# Side-chain edits in a nanobody against a bacterioferritin-associated ferredoxin

The target is a bacterioferritin-associated ferredoxin from Planctomycetota, possibly a single domain of the full protein. The site is a largely helical surface, and the binder is a nanobody (VHH).

Target sequence: MDDDQPVCLCFRVSKRKVIQFIKMRRPQAVSQLAECFGAGTGCGWCRPYLQRLYEANQPESVDLPDLQQYSQQREAYRKERDPSGEG

Starting nanobody sequence: QVQLVESVGGLVQPGDSLRLSCAASGPTSSFLNMAWFRQVPGKEREFVSHIFPFGLIDYADSVEGRFTISRDSAKRTVYLQMNTLAPEDTAAYYCAAPGPGAWNYKSPSEFDSWGQGTLVTVSS

Backbone model:
């Protein structure tokens, strides 16, 4: 995933914005990444990836899937999370 | 709501291997994000490993290179292969699933479904 591509697809928050937020704001908990334009507060798919970015010594080097693969995996996750959800 | 049933643990010697399994039943959503924790009596539960969809895996530094987490989705079972066991690995091992509001997948307080616990003893 390129830095300009969204790690949070619900609110289209880029990997770069999240990394800059971590470096500039130095959040004391991973849940405070919600203050970065609402990252992680939608479907929750990106939360494990947000935690990996938050914990990394070099967040730029964190290996995230390319955007097409990431988006396809997210749709599969949403269907598994809410198998009764037709909405 | 998810029910987690862990395999039997054991008593082993230093350098031995053990494989734990955790079978999940109930809502599929709770199986998607699974973790192993361990607890020494008198201490807090500590993170061992987690596995998320599509091979997103992490390990505690103390077990990385020795332990491997894996998943068989058809059997709805998560495994923890523990190699090169040492006395410091002696603990009750728990599989767990996070609550829907979880952010920190290494914090036991954010997990709301737990297995019964499996004792692993590595003799000193």
């Amino acid at each position: 995933m390129d830095d300009d591509q969204p790690v949070c697809l619900c609110f289209r928050v880029s990997k770069r914005k999240v990394i800059q937020f971590i470096k500039m704001r130095r959040p004391q908990a991973v849940s405070q990444l919600a203050e970065c334009f609402g990252a992680g507060t939608g479907c929750g798919w990106c939360r494990p990836y947000l935690q990996r970015l938050y914990e990394a010594n070099q967040p730029e080097s964190v290996d995230l899937p390319d955007l097409q693969q990431y988006s396809q995996q997210r749709e599969a996750y949403r269907k598994e999370r809410d198998p009764s959800g037709e909405g | 709501q998810v029910q987690l049933v862990e395999s039997v643990g054991g008593l082993v010697q230093p350098g031995d291997s053990l494989r734990l399994s955790c079978a999940a039943s109930g809502p599929t959503s709770s199986f998607l994000n699974m973790a192993w924790f361990r607890q020494v009596p008198g201490k807090e539960r500590e993170f061992v490993s987690h596995i998320f969809p599509f091979g997103l895996i992490d390990y505690a530094d103390s077990v990385e290179g020795r332990f491997t987490i894996s998943r068989d989705s058809a059997k709805r079972t998560v495994y923890l292969q523990m190699n090169t066991l040492a006395p410091e690995d002696t603990a009750a091992y728990y599989c767990a699933a996070p609550g829907p509001g979880a952010w920190n997948y290494k914090s036991p307080s954010e997990f709301d479904s737990w297995g019964q616990g499996t004792l692993v003893t590595v003799s000193s």

Numbering is sequential along each chain and follows no antibody scheme. Initially, CDR1 lies near target Y77, E80 and R81, CDR2 near target W45, P48, Y49 and R52, and CDR3 near target R47, Q51 and E55. The structures and binding effects below may be plausible, but all are computed, not measured. Each mutant carries one edit to the baseline, the best nanobody up to that point.

## 1. Mutant K106R

The edit is K to R at position 106, in CDR3, where lysine forms a salt bridge with target E55. The mutant is a far poorer predicted binder. No reliable pose emerges. Arginine keeps the charge, so its larger, flatter tip may be at fault.

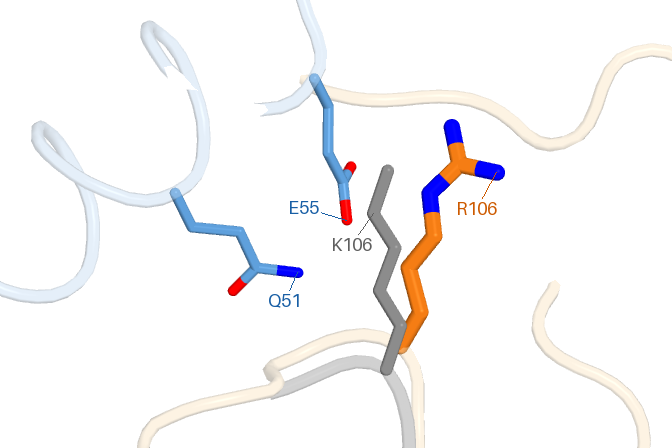
The K106R edit near target Q51 and E55, with the old side chain gray, the new one orange and target residues blue. In every panel, a dashed line is a polar contact in that particular model; the discussion ignores those that don't recur across predictions.

## 2. Mutant F52I

In CDR2, F to I at position 52 replaces a ring resting on target P48. This gives a better predicted binder and becomes the baseline. Isoleucine touches both P48 and Y49 of the target, and the CDR1 backbone gains hydrogen bonds to target E80, although binder L32 and L56 lose some packing. A compact hydrophobic branch probably seats better than a ring.

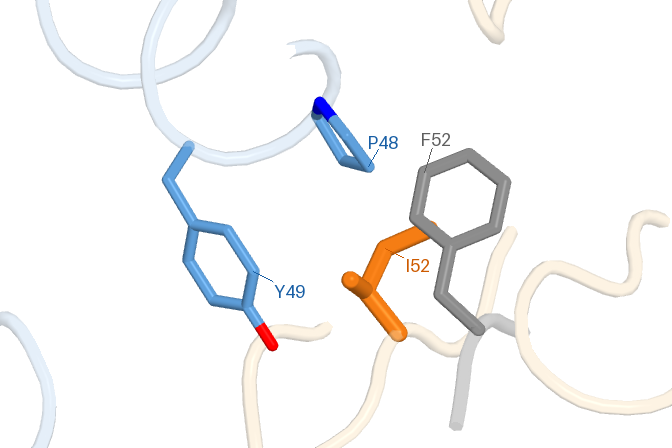
The F52I edit with target P48 and Y49.

## 3. Mutant F54Y

F to Y at position 54 alters a CDR2 ring lying against target W45, P65, Q69, Y70 and Q73. A far poorer predicted binder results. Of these partners, tyrosine retains only W45 and Q73, suggesting that the added hydroxyl cannot be accommodated.

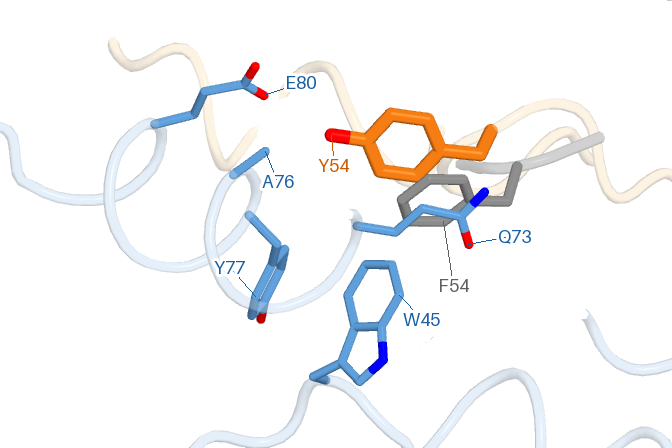
The F54Y edit with target W45, Q73, A76, Y77 and E80, the old binder overlaid on the new pose.

## 4. Mutant W103L

The CDR3 tryptophan contacts target V30, S31, A34, G40, R47 and L50, and the edit is W to L at position 103. The mutant is a much poorer predicted binder, and its placement cannot be modelled with confidence. Leucine is presumably too small to span the patch that the indole covers.

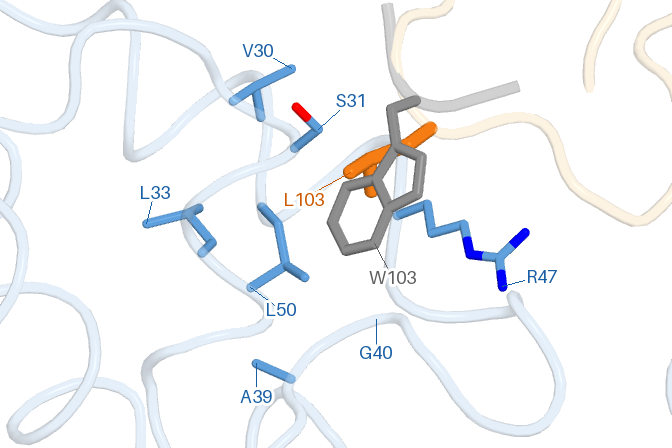
The W103L edit with target V30, S31, L33, A39, G40, R47 and L50.

## 5. Mutant P53N

P to N at position 53 removes a CDR2 proline that touches target W45 and hydrogen-bonds through its backbone to target Y49. The result is a far poorer predicted binder. Asparagine keeps these contacts and adds packing and a hydrogen bond with Y49, while binder L56 leaves target R52. The contacts do not explain so large a drop; proline's rigidity may matter.

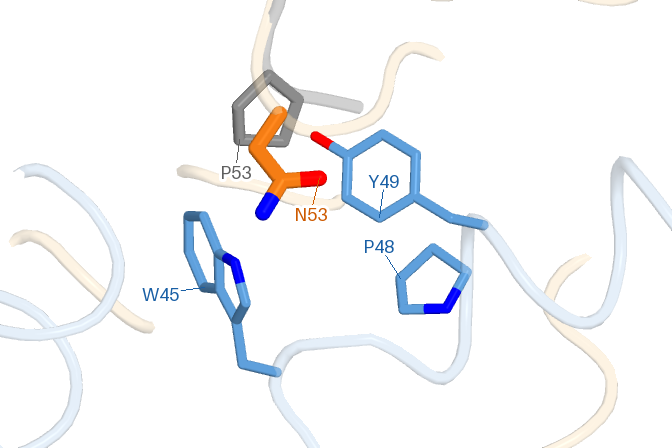
The P53N edit with target W45, P48 and Y49.

## 6. Mutant T28D

In CDR1, T to D at position 28 changes a residue whose backbone hydrogen-bonds to target E80. The mutant is a comparable predicted binder. The bond survives, and the like charges now close together apparently cost little.

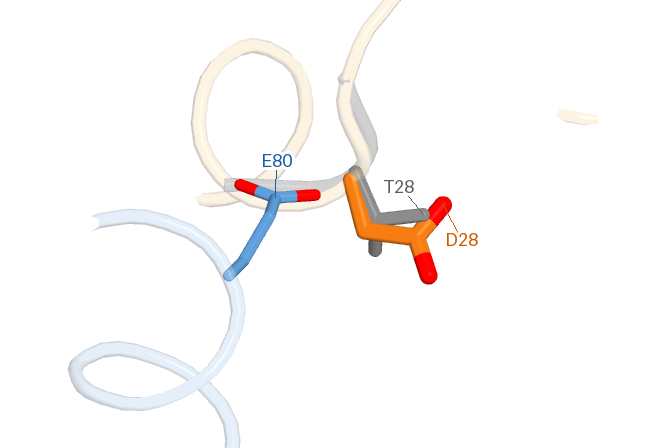
The T28D edit with target E80.

## 7. Mutant I52Y

I to Y at position 52 replaces the isoleucine lying on target P48 and Y49. This yields a poorer predicted binder. Tyrosine reaches only P48, and the CDR1 backbone bonds to target E80 disappear. The pattern resembles that of the original phenylalanine, suggesting that rings fit less well here.

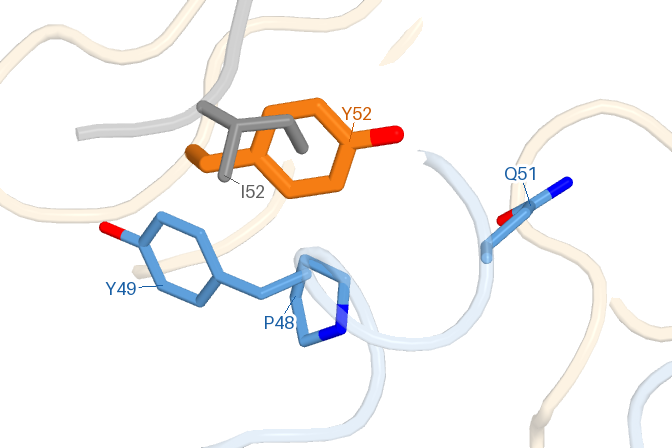
The I52Y edit with target P48, Y49 and Q51.

## 8. Mutant N33S

N to S at position 33 shortens a CDR1 residue that only grazes target P48. The mutant is a poorer predicted binder. Serine is equally peripheral, but binder F54 loses target W45 and binder L56 loses target R52. Asparagine may help indirectly by supporting CDR2.

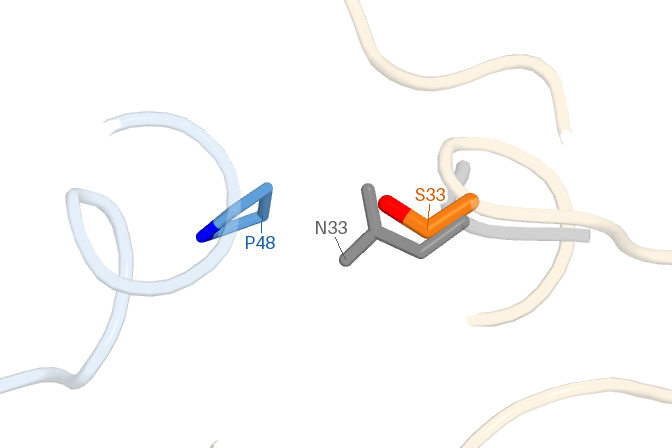
The N33S edit with target P48.

## 9. Mutant L56Y

The CDR2 leucine rests against target Y49 and R52, and the edit is L to Y at position 56. A better predicted binder results and is carried forward with I52. Tyrosine keeps both partners, extends to the target loop of D63, L64 and P65, and hydrogen-bonds to D63. Its reach and polar tip probably outweigh the loss of contact between binder F54 and target W45.

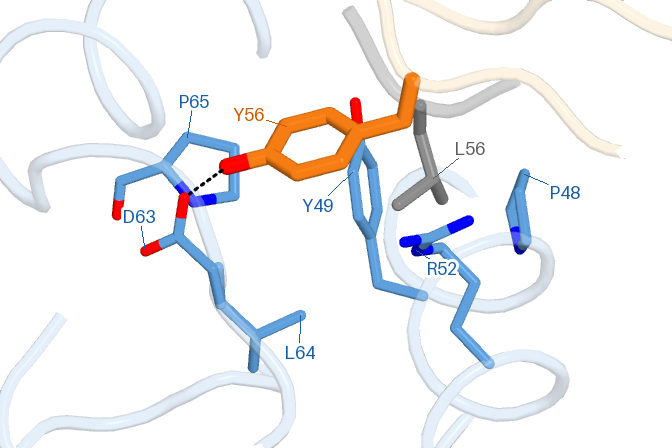
The L56Y edit with target P48, Y49, R52, D63, L64 and P65.

## 10. Mutant S29R

S to R at position 29 changes a CDR1 serine that touches target Y77 and R81 and hydrogen-bonds to target E80 through both backbone and side chain. The mutant is neither a better nor a poorer predicted binder. Arginine trades the side-chain bond for packing on E80, apparently an even exchange.

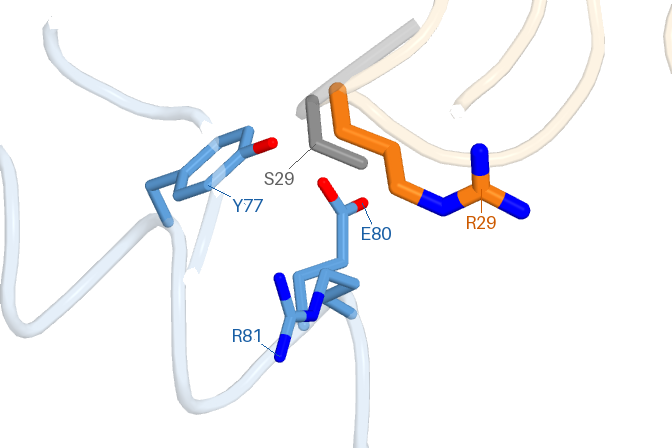
The S29R edit with target Y77, E80 and R81.

## 11. Mutant A102W

A to W at position 102 enlarges a CDR3 residue whose backbone hydrogen-bonds to target R47. This makes a much poorer predicted binder. Tryptophan keeps the bond and reaches target P48, but binder Y105 loses its packing on both residues. The indole probably crowds out this neighbor.

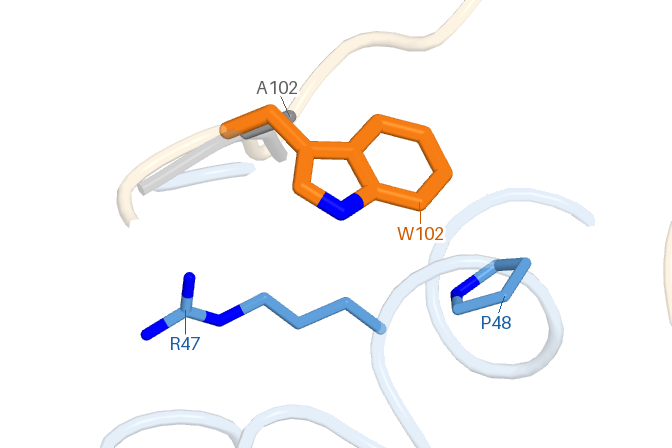
The A102W edit with target R47 and P48.

## 12. Mutant Y105W

The CDR3 tyrosine lies against target R47, P48 and Q51, with a backbone hydrogen bond to Q51. With Y to W at position 105, the nanobody is a far poorer predicted binder. Tryptophan keeps the bond but packs only against P48, suggesting that the larger ring cannot sit in the same way.

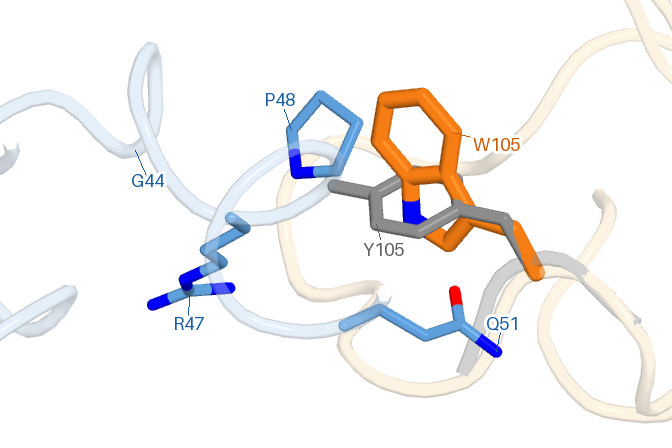
The Y105W edit with target G44, R47, P48 and Q51.

## 13. Mutant P100S

P to S at position 100 alters a CDR3 proline whose backbone hydrogen-bonds to target R47. The mutant is a similar predicted binder. Serine merely brushes target R47 and R81, so this bond seems dispensable, perhaps because the adjoining backbone also engages R47.

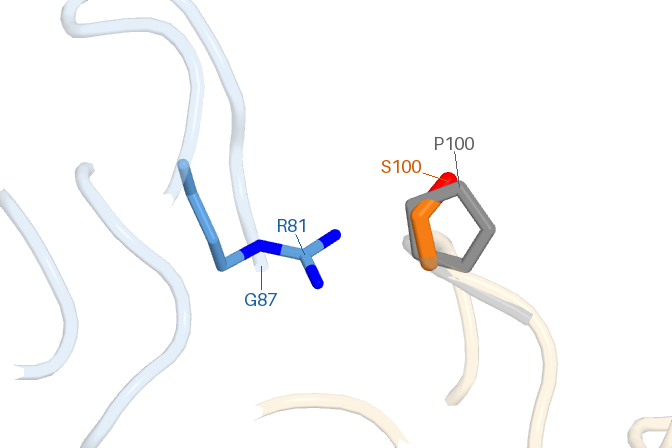
The P100S edit with target R81 and G87.

## 14. Mutant L32V

L to V at position 32 trims a CDR1 side chain touching target Y77. An about equally good predicted binder results. Valine still reaches Y77, so the smaller hydrophobic group appears sufficient.

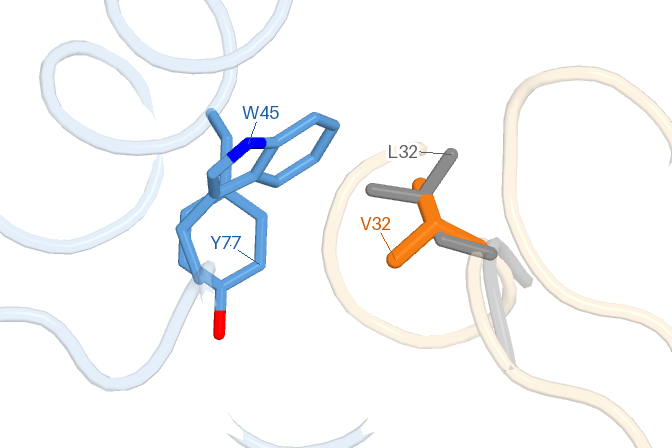
The L32V edit with target W45 and Y77.

## 15. Mutant Y105T

Y to T at position 105 removes the ring that covers target R47, P48 and Q51. The outcome is a poorer predicted binder. Threonine keeps the backbone bond to Q51 and adds one from its side chain, which probably offsets only part of the lost packing.

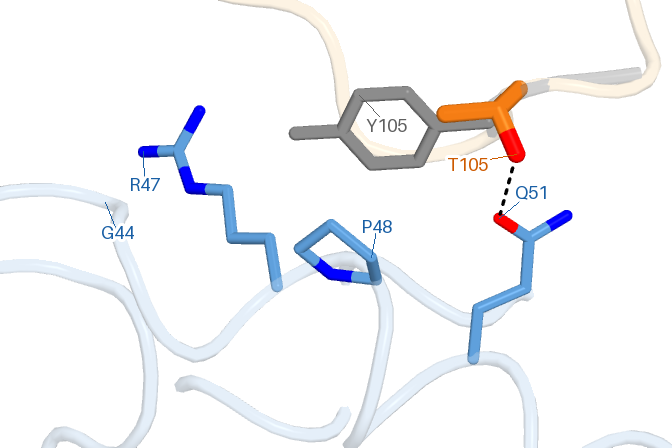
The Y105T edit with target G44, R47, P48 and Q51.

## 16. Mutant P27H

In CDR1, P to H at position 27 replaces a residue in marginal contact with target E80. The mutant is an equivalent predicted binder. Histidine lies more fully against E80, but this edge contact seems to add little.

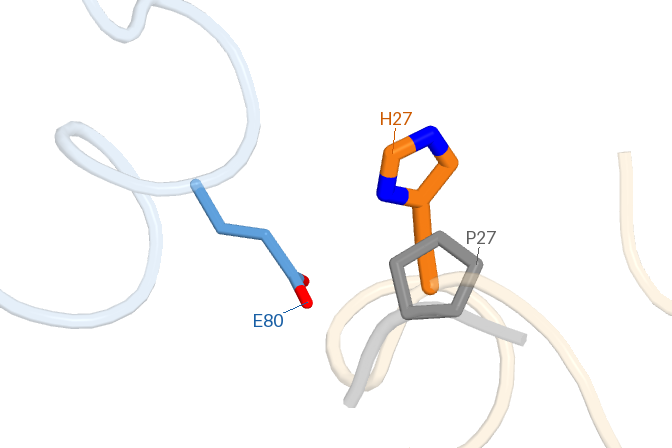
The P27H edit with target E80.

## 17. Mutant Y105G

Y to G at position 105 deletes the side chain that meets target R47, P48 and Q51. This produces a far poorer predicted binder. Only the backbone bond to Q51 remains. Glycine offers neither packing nor threonine's extra bond, and may also loosen the loop.

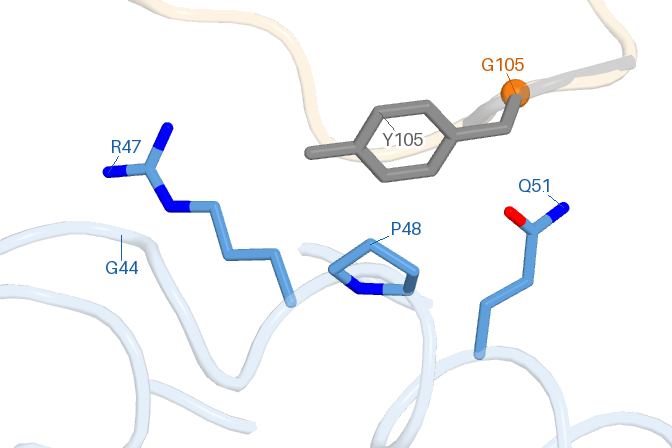
The Y105G edit with target G44, R47, P48 and Q51.

## 18. Mutant I52T

I to T at position 52 puts a polar residue in place of the isoleucine against target P48 and Y49. The mutant is a much poorer predicted binder. Threonine touches both and hydrogen-bonds to Y49, but binder P53 loses its bond to target Y49, and binder Y56 its bond to target D63. Branching alone seems insufficient, as the smaller, polar group may unsettle CDR2.

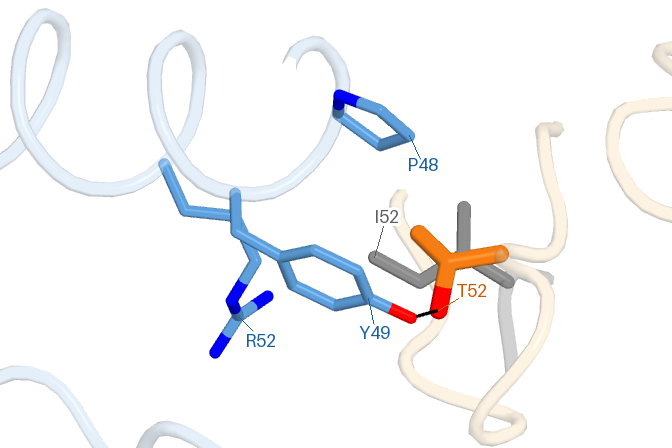
The I52T edit with target P48, Y49 and R52.

## The best design and what the target favors

The best design combines F to I at position 52 with L to Y at position 56. It is a far better predicted binder than the starting nanobody, and its interface is modelled with confidence.

Final nanobody sequence: QVQLVESVGGLVQPGDSLRLSCAASGPTSSFLNMAWFRQVPGKEREFVSHIIPFGYIDYADSVEGRFTISRDSAKRTVYLQMNTLAPEDTAAYYCAAPGPGAWNYKSPSEFDSWGQGTLVTVSS

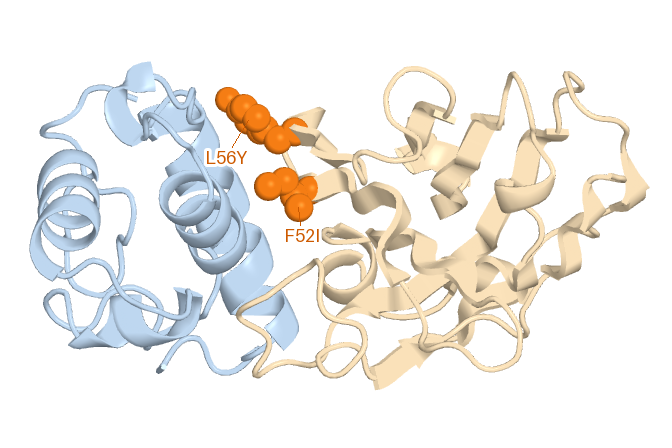
The final complex, with the target pale blue, the binder pale orange and the side chains changed from the start as orange spheres.

In CDR3, the predictions favor tryptophan at 103 for the target patch around V30, A34 and L50, tyrosine at 105 across target R47, P48 and Q51, and lysine at 106 opposite target E55. Position 102 is best kept small, with its backbone bonded to target R47.

In CDR2, they favor a branched hydrophobic residue at 52 against target P48 and Y49, proline at 53, phenylalanine at 54 near target Y70 and Q73, and tyrosine at 56 reaching target D63. Asparagine at 33 is worth keeping despite little direct contact, whereas positions 27, 28, 29, 32 and 100 tolerate the edits tried.

The predictions disfavor rings or polar groups at 52, bulk at 102, and shrinking the aromatics at 103 and 105. Even conservative swaps at 54, 105 and 106 are predicted to be costly, and an extra hydrogen bond is not expected to make up for lost packing or a disturbed loop.